# Fitting a nanobody to a Mesorhizobium DUF4304 protein

An arginine projects from a loop of our target, a DUF4304 domain-containing protein from an unclassified Mesorhizobium, and meets the CDR3 loop of a nanobody binder. The site also includes a strand bearing a glutamate and a partly hydrophobic helical face.

The target sequence is: MAENEHGRIIASQAKIVLKPAGFRRKGQSRIWIADRGFWLSVVEFQPSSWSKGTYLNVAVHWLWGSLPETITFDRFERIGQFVPFESPAQFLPAVDQMAKKVVEIDQVHRSMFPSVQATAKILVNEIAAGRLRRVGGLPRRGGGRFGW

The starting nanobody is: QVQLVESGGGVVQTGDSLMLSCTVSGHIDDNSLLGWFRQTPRKQREFVAAIHAKTGLEIYGNSVKGRFTVSRDNAKNMVYLRMNSLKPEDTAVYFCAVGKPYSLTNIRPSDVDYWGQGTQVTVSS

Folding the sequences together gives this model.
Amino acid sequence: MAENEHGRIIASQAKIVLKPAGFRRKGQSRIWIADRGFWLSVVEFQPSSWSKGTYLNVAVHWLWGSLPETITFDRFERIGQFVPFESPAQFLPAVDQMAKKVVEIDQVHRSMFPSVQATAKILVNEIAAGRLRRVGGLPRRGGGRFGW
Amino acid sequence: QVQLVESGGGVVQTGDSLMLSCTVSGHIDDNSLLGWFRQTPRKQREFVAAIHAKTGLEIYGNSVKGRFTVSRDNAKNMVYLRMNSLKPEDTAVYFCAVGKPYSLTNIRPSDVDYWGQGTQVTVSS
Repeated sequence: MAENEHGRIIASQAKIVLKPAGFRRKGQSRIWIADRGFWLSVVEFQPSSWSKGTYLNVAVHWLWGSLPETITFDRFERIGQFVPFESPAQFLPAVDQMAKKVVEIDQVHRSMFPSVQATAKILVNEIAAGRLRRVGGLPRRGGGRFGW
Repeated sequence: QVQLVESGGGVVQTGDSLMLSCTVSGHIDDNSLLGWFRQTPRKQREFVAAIHAKTGLEIYGNSVKGRFTVSRDNAKNMVYLRMNSLKPEDTAVYFCAVGKPYSLTNIRPSDVDYWGQGTQVTVSS
């Protein structure tokens, strides 16, 4: 599908900011992915059916339980509010700031999830605290490539 | 054990600036959020701002974004809240807080492990 003007701005600014941080674009989509070993750092510039612009979604996809080649948003956060496209002059710096925020959030996630063992403890603690998150299951002890 | 002691509260006028300080005693996990909540009578505590201990990521509540700045001095074990362009609706008891980064966009009082005693900020018309 051909990209519109605000889609081209998203792709170009995301490339400038996210590529040096290890992200790559998933095909021609508005999704960018960085491989973090046992998890993927996932960014989506989500469109609106009714307005030009974008939402910013950041997610983690766990690799220990995924058999299909489908990316799931196992730990999901929507960052800020919808940013409308009003002009290139307004939209370009807004997208630049969104992408920079993604890099900061990725750094927090990399700090939180340094190993499968540490991550399993964090997820168990979140369940024990009654804080429900979107998770792709817990990593399994002694299981396969991503066992612990 | 972590202890938090706030200071810097007071009475100011609309449009003024004020800085709150929080002395942090004890060990803080690198994956902690350090920051501020506020509470008015008859309302639940509202998230104001936080800083991630290891990465320095700053998180702001919608009502204070662009006006308040959270910062940290690791050498002095201090957390600060610089409040600019104060409005009467910023009148509240402000609590220093340390908690877990379960969410970076929806920070709840239940995520907090340690609270300070609070310091009153009053913004007059």

Every complex here is a computed model, and every effect on binding is predicted from it, not measured. Residues are numbered sequentially along each chain, without an antibody scheme, and all substitutions are in the binder.

## CDR2 and the helical face

What happens with p.Lys54Pro + p.Thr55Val? In the starting design, Lys54 only grazes target Ser111, while Thr55 rests against target Gln107 and Val108.

Predicted binding is improved, and both substitutions are carried forward. Pro54 makes no steady contact, whereas Val55 keeps the threonine's partners and adds target Glu104. Binder Leu104 loses contact with target Ile105. Valine may suit this helical patch, and proline may stiffen the loop, but their effects cannot be separated.

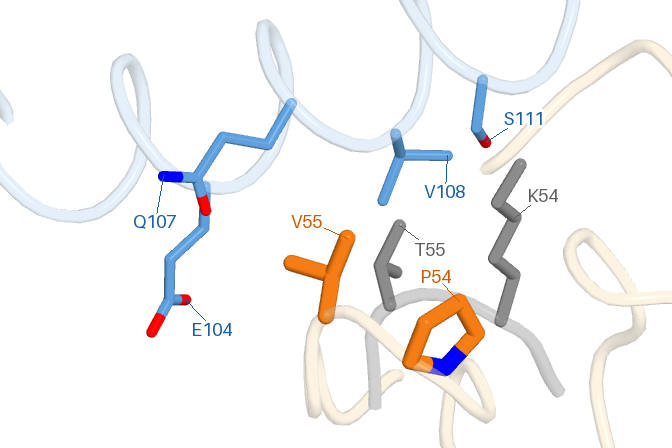
The p.Lys54Pro + p.Thr55Val substitutions, with old side chains gray, new ones orange, and target Glu104, Gln107, Val108 and Ser111 blue. The close-ups each come from a single predicted structure, whose polar contacts are dashed; only those that persist from model to model count as bonds in the text.

## CDR3 along the strand

Does removing a hydroxyl matter, as in p.Tyr102Phe? Tyr102 has a backbone hydrogen bond with target Arg75 and lies among target Phe113, Ile122, Leu123, Glu126 and Leu132.

Predicted binding is essentially unchanged, so tyrosine stays. Phenylalanine makes the same contacts, and binder Leu104 regains target Ile105. In this pose, the hydroxyl appears dispensable.

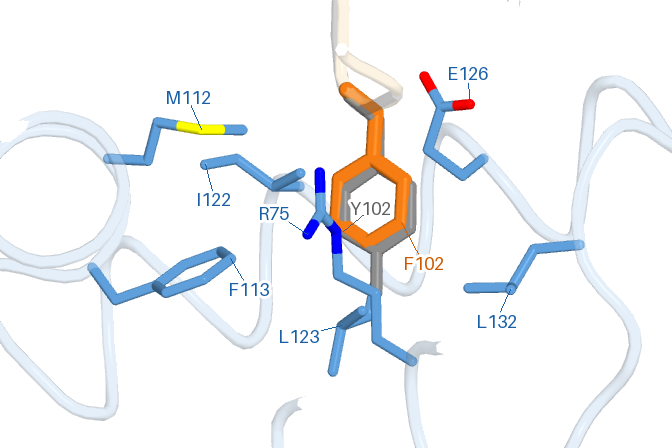
The p.Tyr102Phe substitution among target Arg75, Phe113, Ile122, Leu123 and Glu126.

How about p.Ser103Asp + p.Leu104Pro + p.Asp111Asn? Ser103 hydrogen-bonds to target Glu77, and Leu104 has a backbone hydrogen bond with it while touching target Val108. Asp111 sits near target Glu126 and forms a salt bridge with the loop arginine, Arg131.

This mutant scores far below the best design so far and has no reliable modelled pose. Each substitution is suspect: aspartate could repel Glu77, proline lacks a backbone hydrogen-bond donor, and asparagine cannot form a salt bridge.

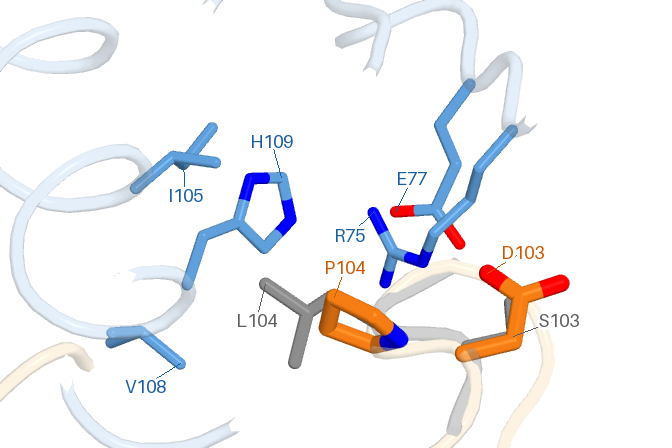
The p.Ser103Asp + p.Leu104Pro substitutions overlaid on the earlier pose, near target Arg75, Glu77, Ile105 and Val108.

What does p.Tyr102Phe + p.Thr105Ser do? Tyr102 still sits by target Arg75 and Ile122, and Thr105 leans on target Glu77.

Predicted binding is reduced, although Phe102 preserves the ring's contacts and Ser105 both touches Glu77 and gains a backbone hydrogen bond with it. Since phenylalanine alone is neutral, serine is the likely cause. The contacts do not explain why; perhaps threonine's branched side chain steadies the loop.

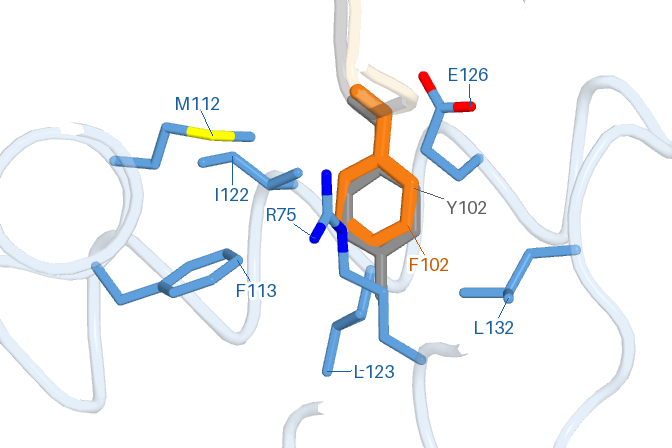
The p.Tyr102Phe substitution of this pair, beside target Arg75, Phe113, Ile122 and Leu132.

Binder Pro101 just brushes target Met112. What follows from p.Pro101Leu?

The mutant scores above the best design so far and replaces it. Leu101 packs against Met112, and the pose shifts. Binder Asn31 gains contact with Met112 and a hydrogen bond to target Ser111. Binder Tyr102 trades packing against target Arg75 and Phe113 for Ala129, and binder Val55 leaves target Glu104. Leucine's hydrophobic reach probably helps, as may a freer backbone.

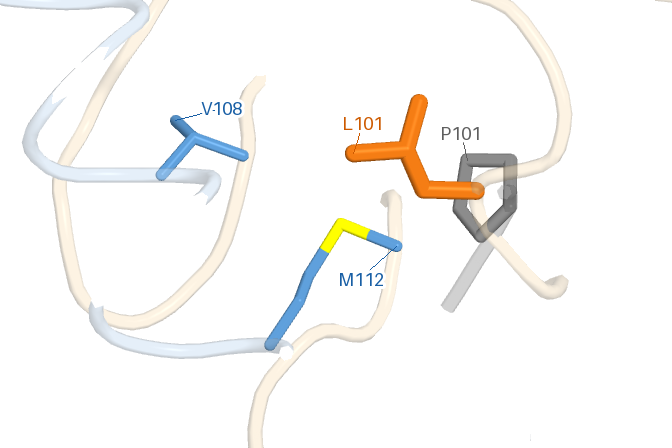
The p.Pro101Leu substitution beside target Val108 and Met112.

## Across the helical face and the strand

Where does p.Asn31Ala + p.Tyr102Leu + p.Ser103Leu lead? Asn31 hydrogen-bonds to target Ser111 and touches Met112, and Ser103 bonds to target Glu77. Tyr102 now lies against target Glu126, Ala129 and Arg131, with backbone hydrogen bonds to Arg75 and Arg133.

Predicted binding is greatly reduced. Ala31 has no steady partner, Leu102 keeps only the Arg75 bond, and Leu103 merely skims Arg75 and Glu77. Lost hydrogen bonds and lost ring packing could both contribute.

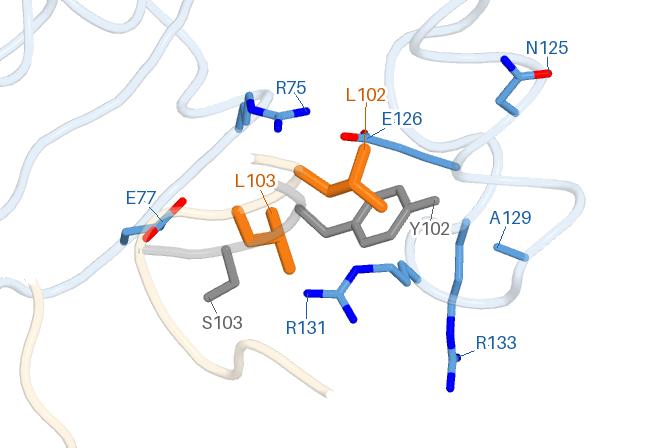
The p.Tyr102Leu + p.Ser103Leu substitutions near target Arg75, Glu77, Glu126 and Arg131.

Binder Leu57 spans target Lys101, Glu104, Ile105 and Val108. How does p.Leu57Val compare?

It scores below the best design so far. Valine reaches only Glu104 and Val108, while binder Asn31 loses its hydrogen bonds to target Ser111 and binder Val55 loses Val108. The shorter side chain seems unable to cover this stretch of helix.

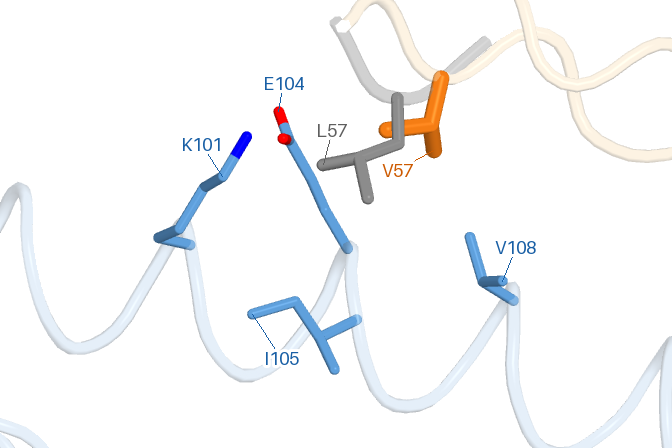
The p.Leu57Val substitution facing target Lys101, Glu104, Ile105 and Val108.

What would you expect of p.Tyr102Trp + p.Leu104Glu? Tyr102 rests on target Glu126, Ala129 and Arg131, while Leu104 contacts target Ile105 and has its backbone bond with Glu77.

Predicted binding is sharply reduced, and the model cannot place the binder with confidence. Tryptophan may be too bulky, or the new glutamate may be unwelcome between an acid and a hydrophobic residue.

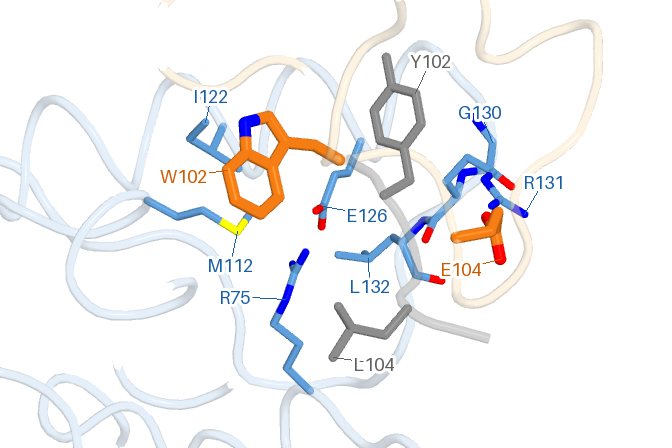
The p.Tyr102Trp + p.Leu104Glu substitutions overlaid on the earlier pose, with target Arg75, Met112, Glu126 and Arg131.

And p.Asn31Tyr + p.Pro54Asp + p.Asp111Tyr? Asn31 hydrogen-bonds to target Ser111, which Pro54 only grazes, and binder Asp111 pairs with target Arg131.

The mutant scores far below the best design so far, with no dependable pose. Losing the salt bridge and crowding the helix with tyrosine are plausible causes, though neither is isolated.

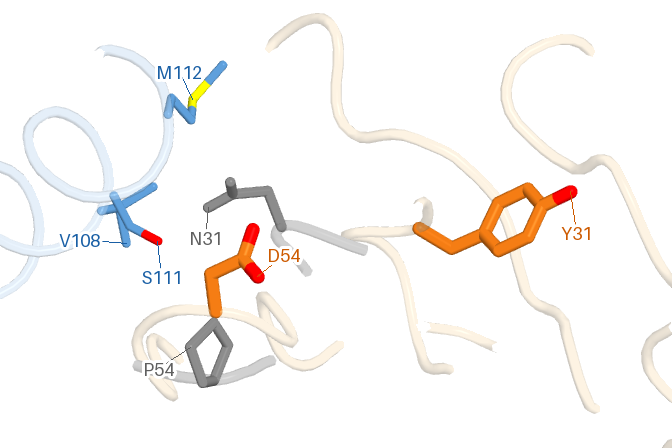
The p.Asn31Tyr + p.Pro54Asp substitutions overlaid on the earlier pose, by target Val108, Ser111 and Met112.

## Around the arginine loop

How does p.Leu34Met + p.Asn106Asp + p.Pro109Val fare? Asn106 has a backbone hydrogen bond with target Arg131; Leu34 and Pro109 have no steady target partners.

Predicted binding is improved, and all three substitutions are kept. Asp106 retains the backbone bond and adds a salt bridge to Arg131, while Met34 and Val109 still lack steady contacts. Binder Asp30 takes over from Asn31 in bonding to target Ser111, and binder Leu57 loses target Lys101. The new charge pair is the most visible explanation, but the other substitutions could help indirectly.

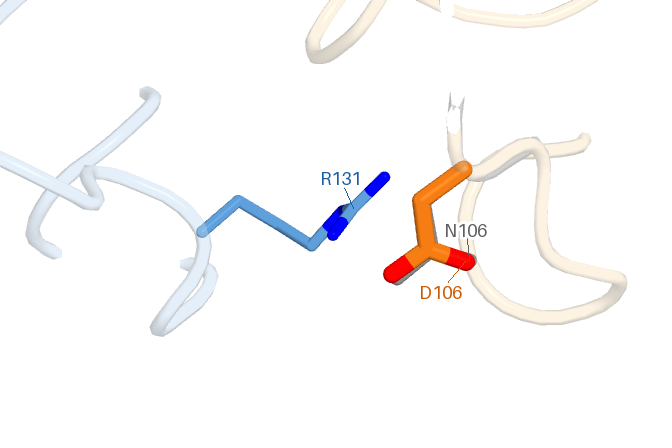
The p.Asn106Asp substitution beside target Arg131.

What comes of p.Gly56Arg + p.Ser103Gln + p.Arg108Trp? Gly56 scarcely meets target Glu104, Ser103 bonds to target Glu77, and Arg108 lies against target Arg131 despite their like charges.

Predicted binding is greatly reduced, leaving the pose uncertain. All three residues grow, so crowding may outweigh any relief from charge repulsion.

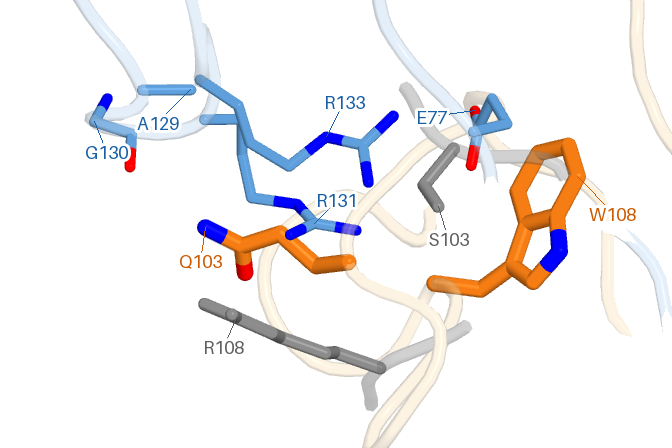
The p.Ser103Gln + p.Arg108Trp substitutions overlaid on the earlier pose, near target Glu77, Ala129, Arg131 and Arg133.

## The strand and its neighbouring helix

What is the effect of p.Leu57Thr + p.Ser103Gly + p.Leu104Thr? Leu57 covers target Glu104, Ile105 and Val108. Ser103 and Leu104 both bond with target Glu77, and Leu104 also touches Ile105.

This mutant scores far below the best design so far and yields no trustworthy pose. Shorter, more polar threonines probably cover the helix poorly, and glycine removes a hydroxyl while possibly loosening CDR3.

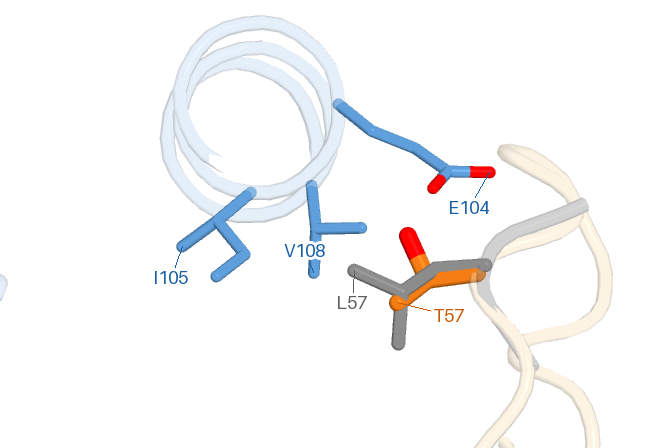
The p.Leu57Thr substitution overlaid on the earlier pose, facing target Glu104, Ile105 and Val108.

Binder Thr105 now hydrogen-bonds to target Glu77. What if p.Thr105Val swaps its hydroxyl for a methyl?

Predicted binding is about unchanged, and threonine stays. Valine gives up the hydrogen bond and settles against target Ile79. Together with the serine result, this suggests that a branched shape matters more here than a hydroxyl.

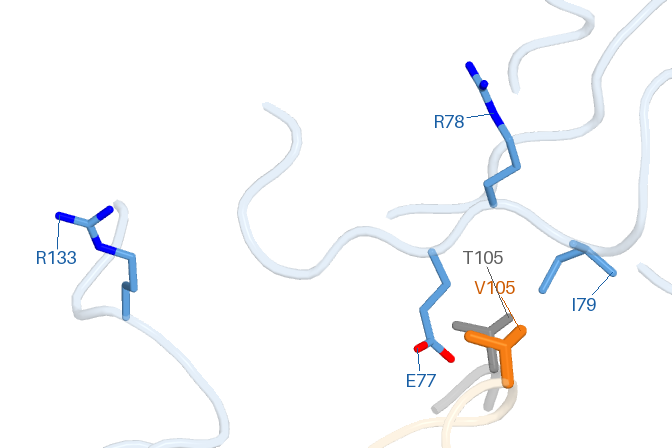
The p.Thr105Val substitution near target Glu77, Arg78, Ile79 and Arg133.

How does the interface respond to p.Tyr102Phe + p.Ser103Asn + p.Thr105Met? Tyr102 contacts target Glu126, Ala129 and Arg131, while Ser103 and Thr105 hydrogen-bond to target Glu77.

Predicted binding is greatly reduced. Phe102 moves to target Ile122 and Asn125, with a backbone bond to Arg75, and binder Arg108 gains a bond to target Ala129. Asn103 and Met105 meet Glu77 without hydrogen bonding, binder Leu104 loses its bond there too, and binder Asp30 and Leu57 shed helix contacts. Disrupted bonding along the strand seems the likeliest cause.

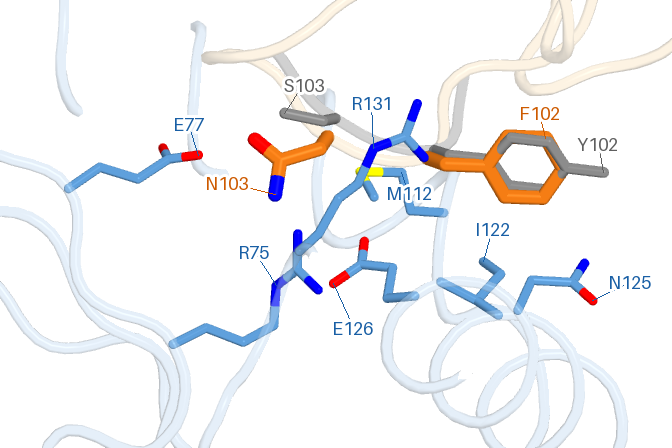
The p.Tyr102Phe + p.Ser103Asn substitutions, with the old binder overlaid on the new pose, near target Arg75, Glu77, Ile122 and Asn125.

Back in CDR2, Gly56 skims target Glu104, and Leu57 rests on it and on target Ile105 and Val108. What about p.Gly56Leu + p.Leu57Ile?

The pair scores far below the best design so far. Leu56 finds no steady partner, Ile57 keeps only Val108, and binder Asp30 loses its bond to target Ser111. Like valine and threonine, isoleucine branches near the backbone, which may fit poorly here. Losing glycine could also strain the loop.

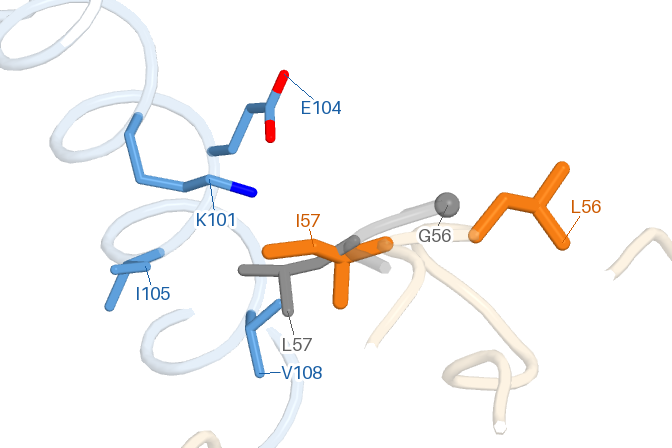
The p.Gly56Leu + p.Leu57Ile substitutions facing target Lys101, Glu104, Ile105 and Val108.

What happens under p.Val55Phe + p.Glu58Pro + p.Asp106Leu? Val55 sits against target Gln107 and Val108, Glu58 brushes target Lys101, and Asp106 pairs with target Arg131.

Predicted binding is steeply reduced, and no convincing pose emerges. Leucine cannot keep the salt bridge, phenylalanine may crowd the helix, and proline may distort CDR2.

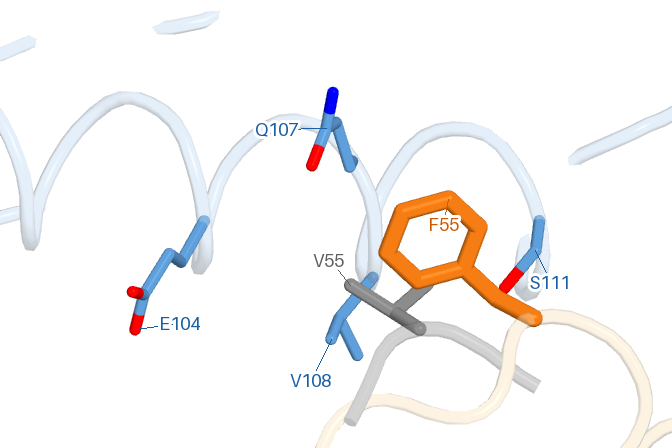
The p.Val55Phe substitution near target Glu104, Gln107, Val108 and Ser111.

Where would you place p.Asp30Tyr + p.Leu104His? Asp30 hydrogen-bonds to target Ser111, while Leu104 lies against target Glu77 and Ile105.

It scores far below the best design so far, and its placement is unreliable. Histidine may be too polar for the leucine's seat, and tyrosine may disrupt the Ser111 contact.

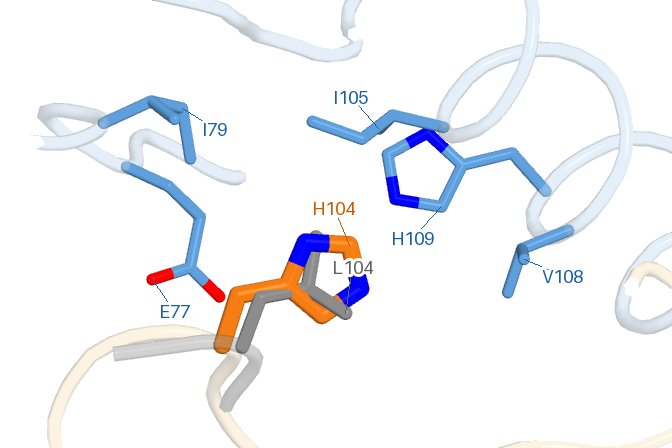
The p.Leu104His substitution overlaid on the earlier pose, among target Glu77, Ile79, Ile105, Val108 and His109.

## The whole interface

The best design overall carries p.Leu34Met + p.Lys54Pro + p.Thr55Val + p.Pro101Leu + p.Asn106Asp + p.Pro109Val. Its predicted binding is greatly improved over the start, and its interface is modelled with confidence.

Its sequence is: QVQLVESGGGVVQTGDSLMLSCTVSGHIDDNSLMGWFRQTPRKQREFVAAIHAPVGLEIYGNSVKGRFTVSRDNAKNMVYLRMNSLKPEDTAVYFCAVGKLYSLTDIRVSDVDYWGQGTQVTVSS

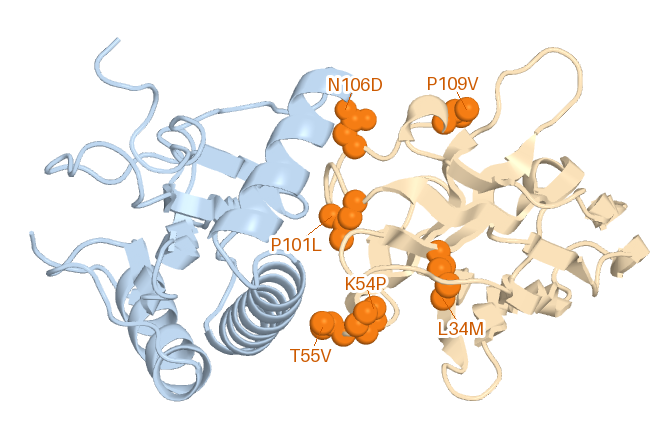
The final complex, with the target pale blue, the binder pale orange and side chains that differ from the start as orange spheres.

So what does this target want? On its helical face, the predictions favor aliphatic binder residues: Leu101 against target Met112, Leu57 across target Ile105 and Val108, and probably Val55 alongside. Beside target Arg131 they favor negative charge, supplied by binder Asp106 and Asp111, though neither is tested alone.

Along the strand, they favor binder Ser103 and Leu104 bonding with target Glu77, flanked by a tyrosine-sized ring at 102 and a small branched residue at 105. Every mutant altering Ser103 or Leu104 scores far lower, although each also carries other substitutions. The predictions therefore argue against disturbing that pair, removing the aspartates facing Arg131, or giving binder position 57 a side chain that branches near the backbone.